The starting design was a nanobody modeled against inositol-1-monophosphatase from Nitrososphaeria, gripping a strand and a neighboring helix and loop.

Target: MSVLEILKECAMNVYNNTKDIIGTAEGREKFEIGAGGDVSTKIDLIAEKSVFDTLKKNAFVPNVVGEECGLVKGKDAGLIVMDGVDGTTNANCGLPFYCCSLAYSPDTNLTSVTDSVVFNLVSGDIFYASNSKGSFMNDKRLSVVKNHPLTISDMVIGLNISGLSKEHFNAISDLISSVSHIRHLGANALELCYFARGSIDAYIDIRNKIRSIDMAACYLIAKEAGGLIFDTNGRELNCQLSIDTRMSFIAVSSNEVYNWIKNFINS

Starting nanobody: EVQLVESGGGLVQPGGSLRLSCVGSGRSLSDFLLGWYRQAPGQEPEFLARIYLDGYAKYADSVKGRFTISRDLAKSTVYLQMDYLKPEDTAVYYCNALDIMEISQAWGQGTQVTVSS

Folding the sequences together gives this model.
């Protein structure tokens, strides 16, 4: 079974093992309590256990990095980067926008990810990609480029502004005031998958708070759909796939869109 | 089932140091994420530090640079070294062991730390 097929099975098992408890008091049961967002819920632990059990079943146990487990060493080569439930706040609040995010990389570089799955835990839609094979939603190939005219005034711009500092707000306030259609949906991996589908024309997060687990899977999916993903210095986004990594990014459908967006961001 | 017992709490002057110990029994501590938490009267519990299965340590911003978590698996013990203590550090301190694979956790009984002149 290919790495991609194993990741798809992992995501399906996360869905099957969490669907009846998401949004319930049981699913919100806390296992750790603390400042700084380190609280684990029962949903998060079930999601990670589902991945580990599936890997064992398939006799494929690389290193794994996840929000709850940290780094867990395995006997096989490579690294799986997992966010068992991306958008846990949405899930707990009953907002229908959250996913499972899984990536495989032979090394610890974001640009080295070779296989990715993002599973919409609400709709059952599956986004996936393998390096140089394109990206897909439910077997339909994705592209960031639409076949119809796109005007700047009609663009839908995704922004992540949760906990935005005054400095970061000032850096993007011109962008916020200049676009007609802003979305902030609360699940980074899933939002970038909709960017890969062309539903969101650009997605920007300048907070330096995005973790490797938030980005690893959707990065490949977006790139394989023709997306351009930059850091705030205009370079191709790359990072170490570790629990401590924090990043910002600007994802756009073309260099023209990048240049337009960049004119409104004070770097 | 793992059982946890904290010790090392007490009264200390501001600027002083304490080392808390948490001894585990029943199961190997190598199977657990191990952490330290505290709770002051009338407040929510606060995460302080965690040591992961591979030995990586994470800290809350409020204690980073002053507190150090460590473990000695051969002695079945996790430690919290607390330096430059402040009156605000006064609380009951708890250790926690979390088994990701069984989705279960254990808490110690707590040890009181009081920082006052």
């Amino acid at each position: 079974m290919s790495v991609l097929e194993i990741l798809k099975e992992c995501a399906m098992n996360v869905y099957n093992n969490t669907k009846d408890i998401i949004g319930t008091a049981e699913g919100r049961e806390k296992f750790e309590i603390g400042a700084g967002g380190d609280v684990s819920t029962k949903i998060d632990l079930i999601a990670e256990k589902s991945v580990f059990d599936t890997l064992k079943k398939n006799a494929f146990v690389p290193n794994v990095v996840g929000e709850e487990c940290g780094l867990v060493k395995g006997k096989d080569a490579g690294l799986i980067v997992m966010d068992g439930v991306d958008g846990t706040t949405n899930a707990n609040c009953g907002l229908p926008f959250y996913c499972c995010s899984l990536a495989y990389s032979p090394d610890t570089n974001l640009t080295s990810v070779t296989d990715s799955v993002v599973f919409n835990l609400v709709s059952g839609d599956i986004f996936y990609a393998s390096n140089s094979k394109g990206s897909f939603m439910n077997d339909k190939r994705l592209s960031v480029v639409k076949n119809h005219p796109l005007t700047i005034s009609d663009m839908v711009i995704g922004l992540n502004i949760s906990g935005l500092s005054k400095e970061h707000f000032n850096a993007i306030s011109d962008l916020i005031s200049s676009v007609s259609h802003i979305r902030h949906l609360g699940a980074n991996a899933l939002e970038l998958c909709y960017f890969a589908r062309g539903s969101i024309d650009a997605y920007i997060d300048i907070r330096n708070k995005i973790r490797s687990i938030d980005m690893a899977a959707c990065y490949l999916i977006a790139k394989e759909a023709g997306g351009l993903i930059f850091d705030t210095n205009g370079r191709e986004l790359n990072c170490q796939l570790s629990i401590d990594t924090r990043m910002s990014f600007i994802a756009v459908s073309s260099n023209e869109v990048y240049n337009w967006i960049k004119n409104f961001i004070n770097s | 089932e793992v059982q946890l017992v904290e010790s090392g709490g007490g009264l200390v002057q501001p600027g002083g140091s304490l080392r808390l110990s948490c001894v585990g029994s029943g199961r190997s501590l190598s199977d657990f994420l191990l952490g330290w938490y505290r709770q002051a009267p009338g407040q929510e519990p606060e995460f302080l530090a965690r040591i992961y299965l591979d030995g990586y340590a994470k800290y809350a911003d409020s204690v980073k640079g002053r507190f150090t978590i460590s473990r000695d698996l051969a002695k079945s013990t996790v430690y919290l070294q607390m330096d430059y203590l402040k009156p605000e550090d006064t609380a009951v301190y708890y250790c926690n062991a979390l088994d990701i694979m069984e989705i279960s956790q254990a808490w110690g009984q707590g040890t009181q730390v009081t920082v006052s002149s």

Numbering ran sequentially along each chain, not by an antibody scheme. The nanobody's CDR3 lay across target F31, L45, I46, K49, F52, E68 and C69. Framework Y37 hydrogen-bonded to target E32, while CDR2 residues R50 and K58 formed salt bridges with target E32 and D38. All structures and binding outcomes here were computed, and none was measured.

## Step 1: I100R and Q105N

In CDR3, I100 rested against target E68 and C69, and Q105 hydrogen-bonded to the backbone of target F31. Against the incumbent, the pair likely lost on binding by a wide margin. No reliable complex emerged. Crowding by arginine or asparagine's shorter reach could have been responsible.

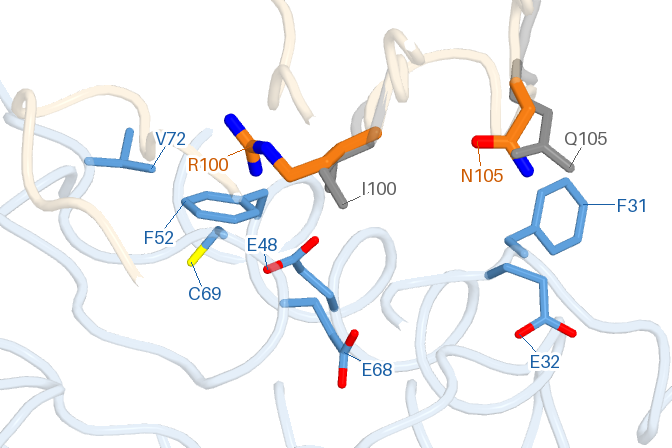
I100R and Q105N near target F31, E68 and C69, with old side chains gray, new ones orange and target residues blue. The close-ups each come from a single predicted structure, whose polar contacts are dashed; a bond that most other predictions lack is treated as absent in the text.

## Step 2: L33I and L53Y

Binder L33 in CDR1 grazed target E68 and C69, and L53 in CDR2 hardly reached target V72. With these mutations, the nanobody was predicted to bind more strongly. Binder I33 settled against target C69 and Y53 against V72. Fuller packing on this loop probably helped, though neither mutation was tested alone. Both were carried forward.

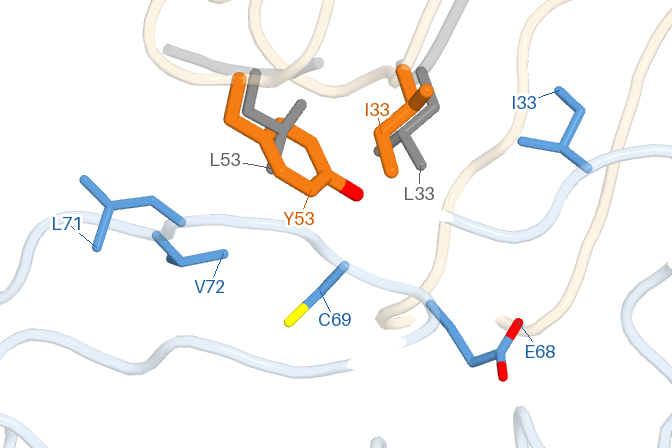
L33I and L53Y beside target E68, C69 and V72.

## Step 3: L98Y and I100E

CDR3's L98 touched target F31, and I100 touched target E68 and C69. Under these mutations, the predicted interface became far weaker. The model could not place the binder with confidence. Glutamate may have been repelled by target E68, or tyrosine may have been too bulky.

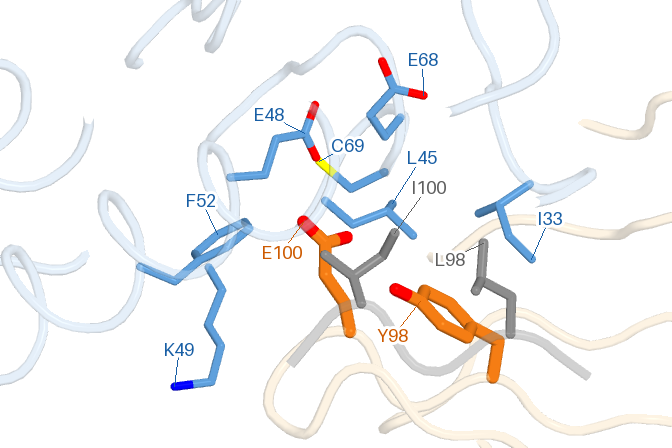
L98Y and I100E among target L45, E48, E68 and C69.

## Step 4: Y52F

Binder Y52 in CDR2 lay against target C69 and G70. Y52F came out as probably indistinguishable from the incumbent in binding. Phenylalanine kept the same contacts, suggesting that the hydroxyl added little. The incumbent stayed.

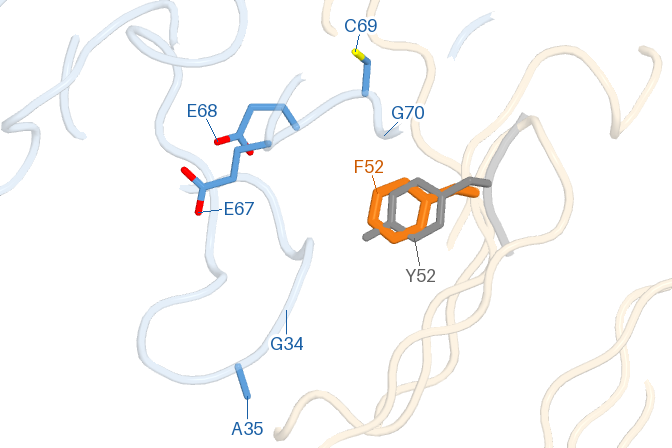
Y52F next to target C69 and G70.

## Step 5: Y53G and L98F

Binder Y53 covered target V72, and L98 met target F31. When the mutations were modeled, the complex was greatly destabilized and had no trustworthy arrangement. Glycine removed a packing side chain, while phenylalanine again put a ring at 98. Either might have explained the loss.

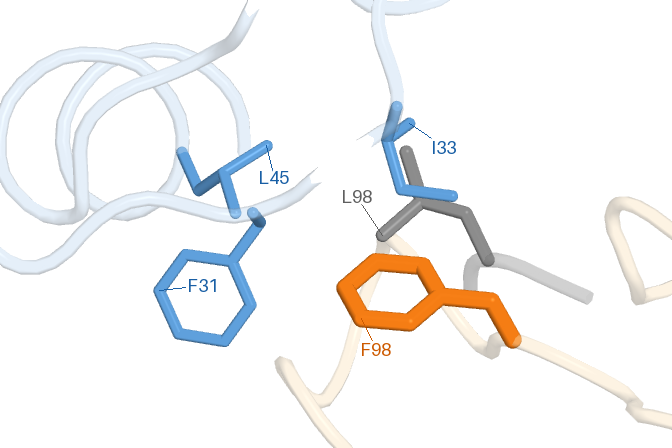
L98F near target F31, I33 and L45.

## Step 6: I33F and Y52R

Binder I33 and Y52 both touched target C69, with Y52 also reaching G70. This pair seemed to hurt predicted binding badly. With no dependable structure to inspect, I could only suspect that extra bulk or a new charge fitted poorly against the loop.

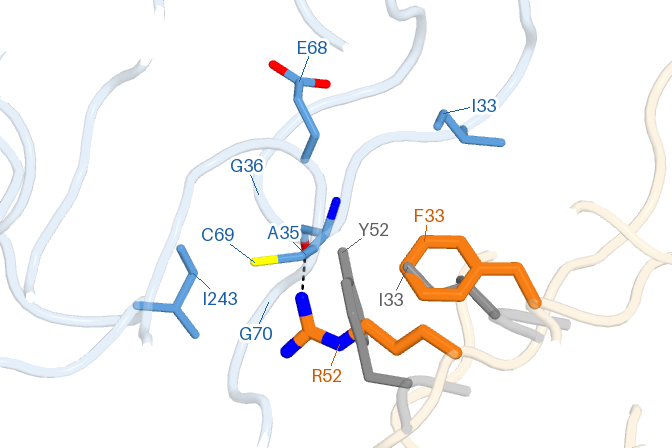
I33F and Y52R around target E68, C69 and G70.

## Step 7: Y52N and M101F

Binder Y52 sat on target C69 and G70, and CDR3's M101 on the target's helical F52. Against the incumbent, these mutations likely tied on binding. N52 only brushed target G70 and I243, while F101 kept the contact with target F52. Binder I100 gained target L45, but Y37 lost target I33 and L98 lost target F31. Gains and losses may have canceled, and neither mutation was kept.

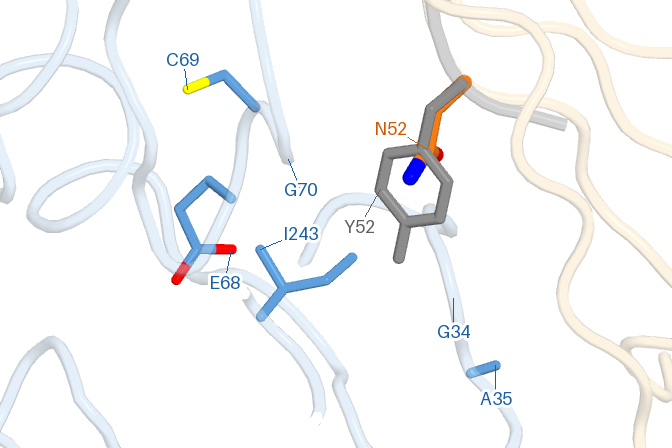
Y52N near target C69, G70 and I243.

## Step 8: Y52M and D54L

In CDR2, Y52 contacted target C69 and G70, and D54 contacted target L71. So mutated, the nanobody was expected to bind much less strongly. Its placement became uncertain, leaving no contacts to explain why. Leucine beside L71 looked chemically reasonable, but aspartate may have supported the CDR2 turn.

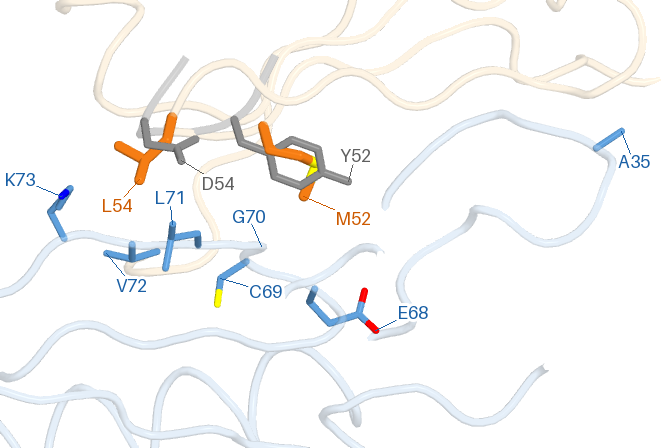
Y52M and D54L along target C69, G70 and L71.

## Step 9: R50L

Binder R50 by now only skimmed target E32 through A35. Under R50L, the modeled interface became neither stronger nor weaker. Leucine leaned on target I33, and the tie suggested that arginine's charge was dispensable. The incumbent kept R50.

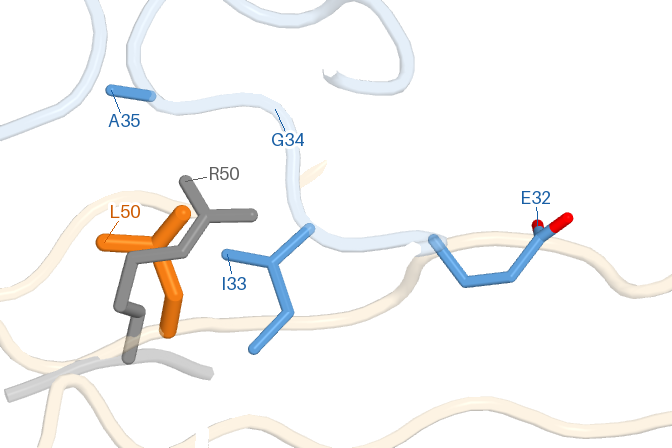
R50L facing target E32, I33, G34 and A35.

## Step 10: I100L

Binder I100 rested on target E68 and C69. I100L was flagged as probably a looser binder than the incumbent. Yet leucine kept those contacts and added target L45, E48, K49 and F52, while binder W107 reached target I33. The contacts did not explain the loss, though isoleucine's shape may have suited CDR3 better.

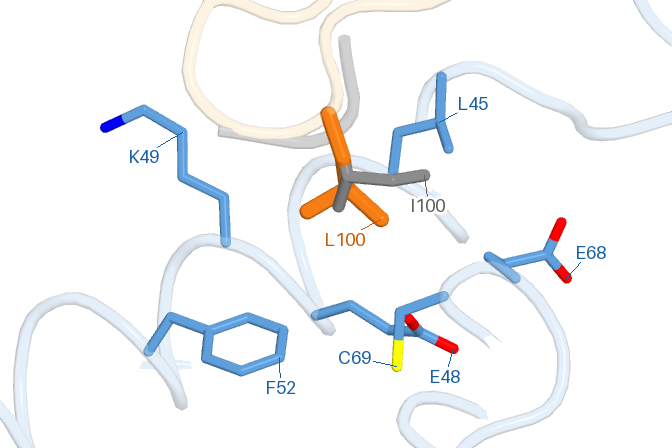
I100L among target L45, E48, K49, F52, E68 and C69.

## Step 11: Y53W and I100V

Binder Y53 lay on target V72, and I100 on target E68 and C69. In the model, these mutations severely destabilized the complex. No convincing binding geometry remained. Tryptophan may have been too large, or valine too short. Valine retained isoleucine's branching near the backbone, but that did not rescue the pair.

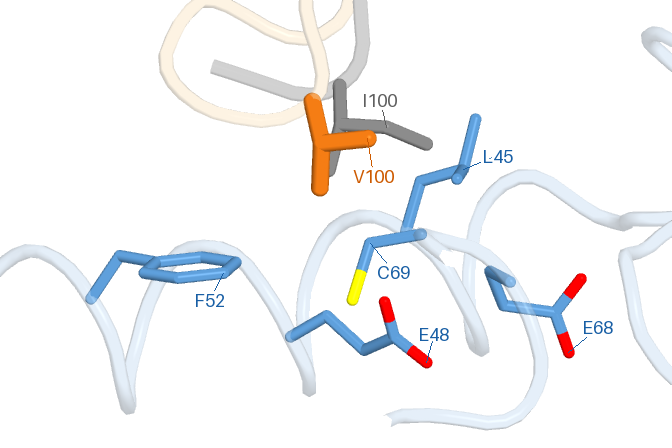
I100V near target L45, F52, E68 and C69.

## Step 12: R50N and Y52F

Binder R50 sat loosely along target E32 through A35, and Y52 touched target C69 and G70. Together, the mutations seemed to help predicted binding. N50 hydrogen-bonded to the backbone of target I33, and binder F52 shifted onto target G34 and A35. Binder F47 gained target I33 as Y37 lost it, L98 gained target L45, and binder I33 left target C69.

Since Y52F alone had tied, the gain probably came from R50N or the combination. A short amide plausibly suited the strand's exposed backbone. Both mutations joined the incumbent.

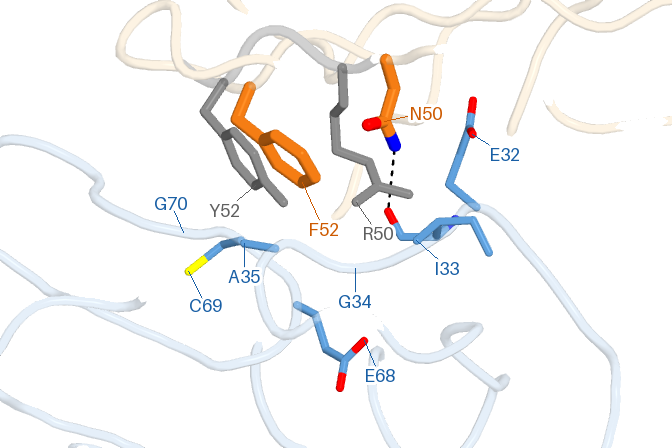
R50N and Y52F beside target E32, I33, G34 and A35.

## Step 13: I33S and D54E

Binder I33 now made only glancing contact with target E32, E68 and C69, as did D54 with target L71. Against the incumbent, the pair likely lost on binding. S33 hydrogen-bonded to target E32, and E54 reached target L71 and K73. However, Y37 traded its bond to E32 for one to the backbone of target I33, and N50 lost its own bond there. That reshuffling may have cost more than it added.

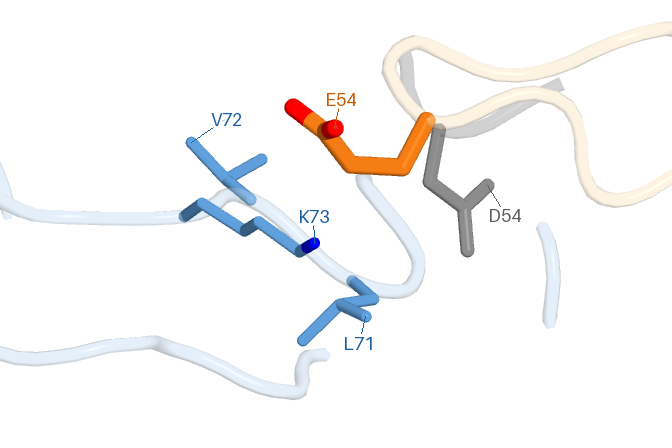
D54E beside target L71, V72 and K73.

## Step 14: F52I and Y53F

Binder F52 covered target G34 and A35, and Y53 touched target V72. With these mutations, much weaker binding was predicted. I52 retained only target A35, while F53 touched target C69 and V72. Binder K58 also lost target A35, and L98 lost target L45. Isoleucine may have lain less flat on the strand, but the missing hydroxyl at 53 could also have mattered.

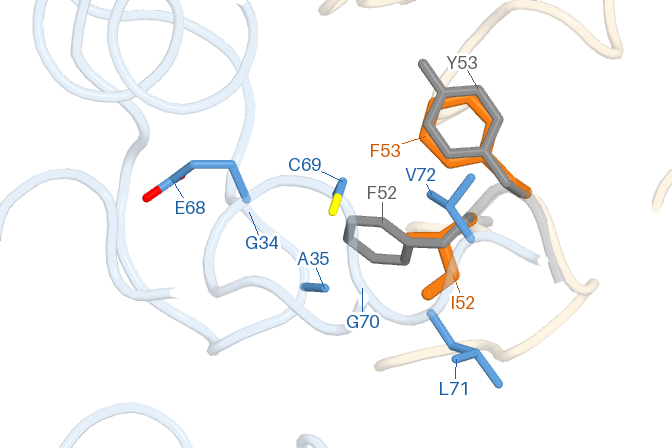
F52I and Y53F near target G34, A35, C69 and V72.

## Step 15: K58D

CDR2's K58 leaned against target A35. Under K58D, the computed interface became weaker. Aspartate scarcely reached target I33, and binder Y56 lost its hydrogen bond and packing with target D244, although Y53 gained target C69. A short acid probably made a poor substitute for lysine's long chain near an acidic surface.

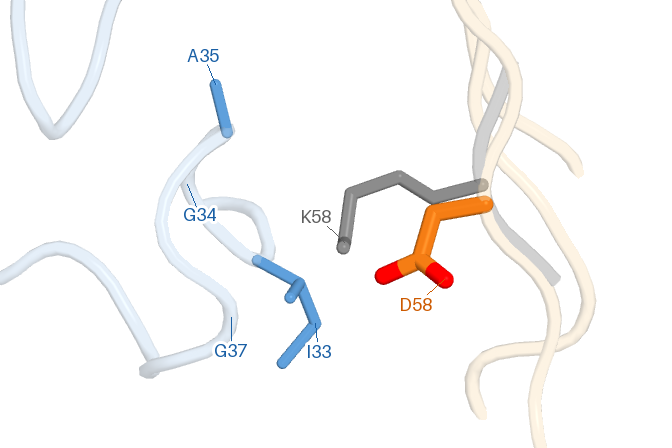
K58D near target I33, G34 and A35.

## Step 16: N96S

N96, at the base of CDR3, was only marginally in contact with target E32. N96S came out as probably a tighter binder than the incumbent. Serine itself remained marginal, but binder N50 and Q105 both gained hydrogen bonds to E32. The smaller side chain may have made room for its neighbors, and it was kept.

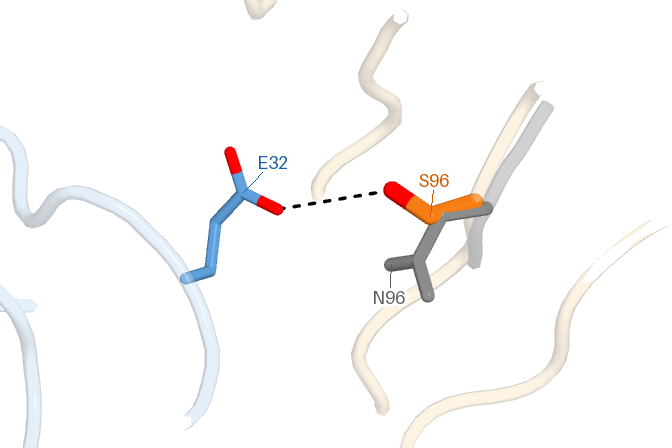
N96S beside target E32.

## What the predictions favored

The best design carried L33I, R50N, Y52F, L53Y and N96S. It was predicted to bind far better than the start, with a confidently modeled interface.

Final nanobody: EVQLVESGGGLVQPGGSLRLSCVGSGRSLSDFILGWYRQAPGQEPEFLANIFYDGYAKYADSVKGRFTISRDLAKSTVYLQMDYLKPEDTAVYYCSALDIMEISQAWGQGTQVTVSS

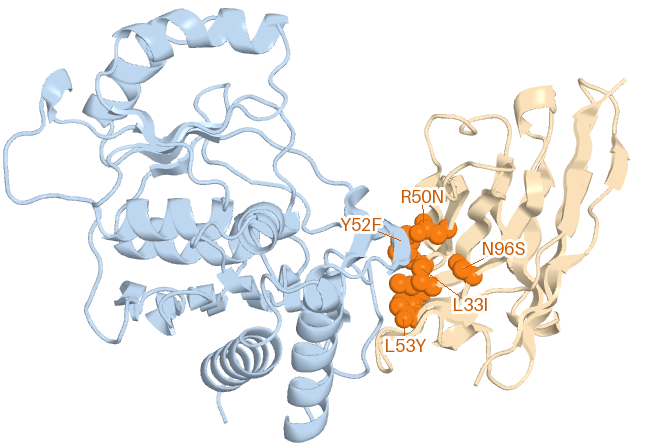
The whole final complex, with the target pale blue, the binder pale orange and side chains that differ from the start as orange spheres.

The predictions favored neutral hydrogen-bonding side chains around target E32, supplied by binder Y37, N50 and Q105, with a small serine at 96. N50 also bonded to the backbone of target I33. Along the same strand, binder F47 covered target I33, F52 covered G34 and A35, and lysine at 58 fared better than aspartate.

Target F31 and the nearby helix accommodated hydrophobic CDR3 side chains, with L98 and I103 on F31 and L45, and M101 on target F52. The loop from target C69 to V72 was met by binder I100, Y53 and D54.

The clearest changes to avoid were I100L and K58D, each predicted to weaken binding alone. Rings at binder 98, charges or valine at 100, and replacements for Y53 or D54 also fared poorly, but only in pairs, so their individual blame remained uncertain.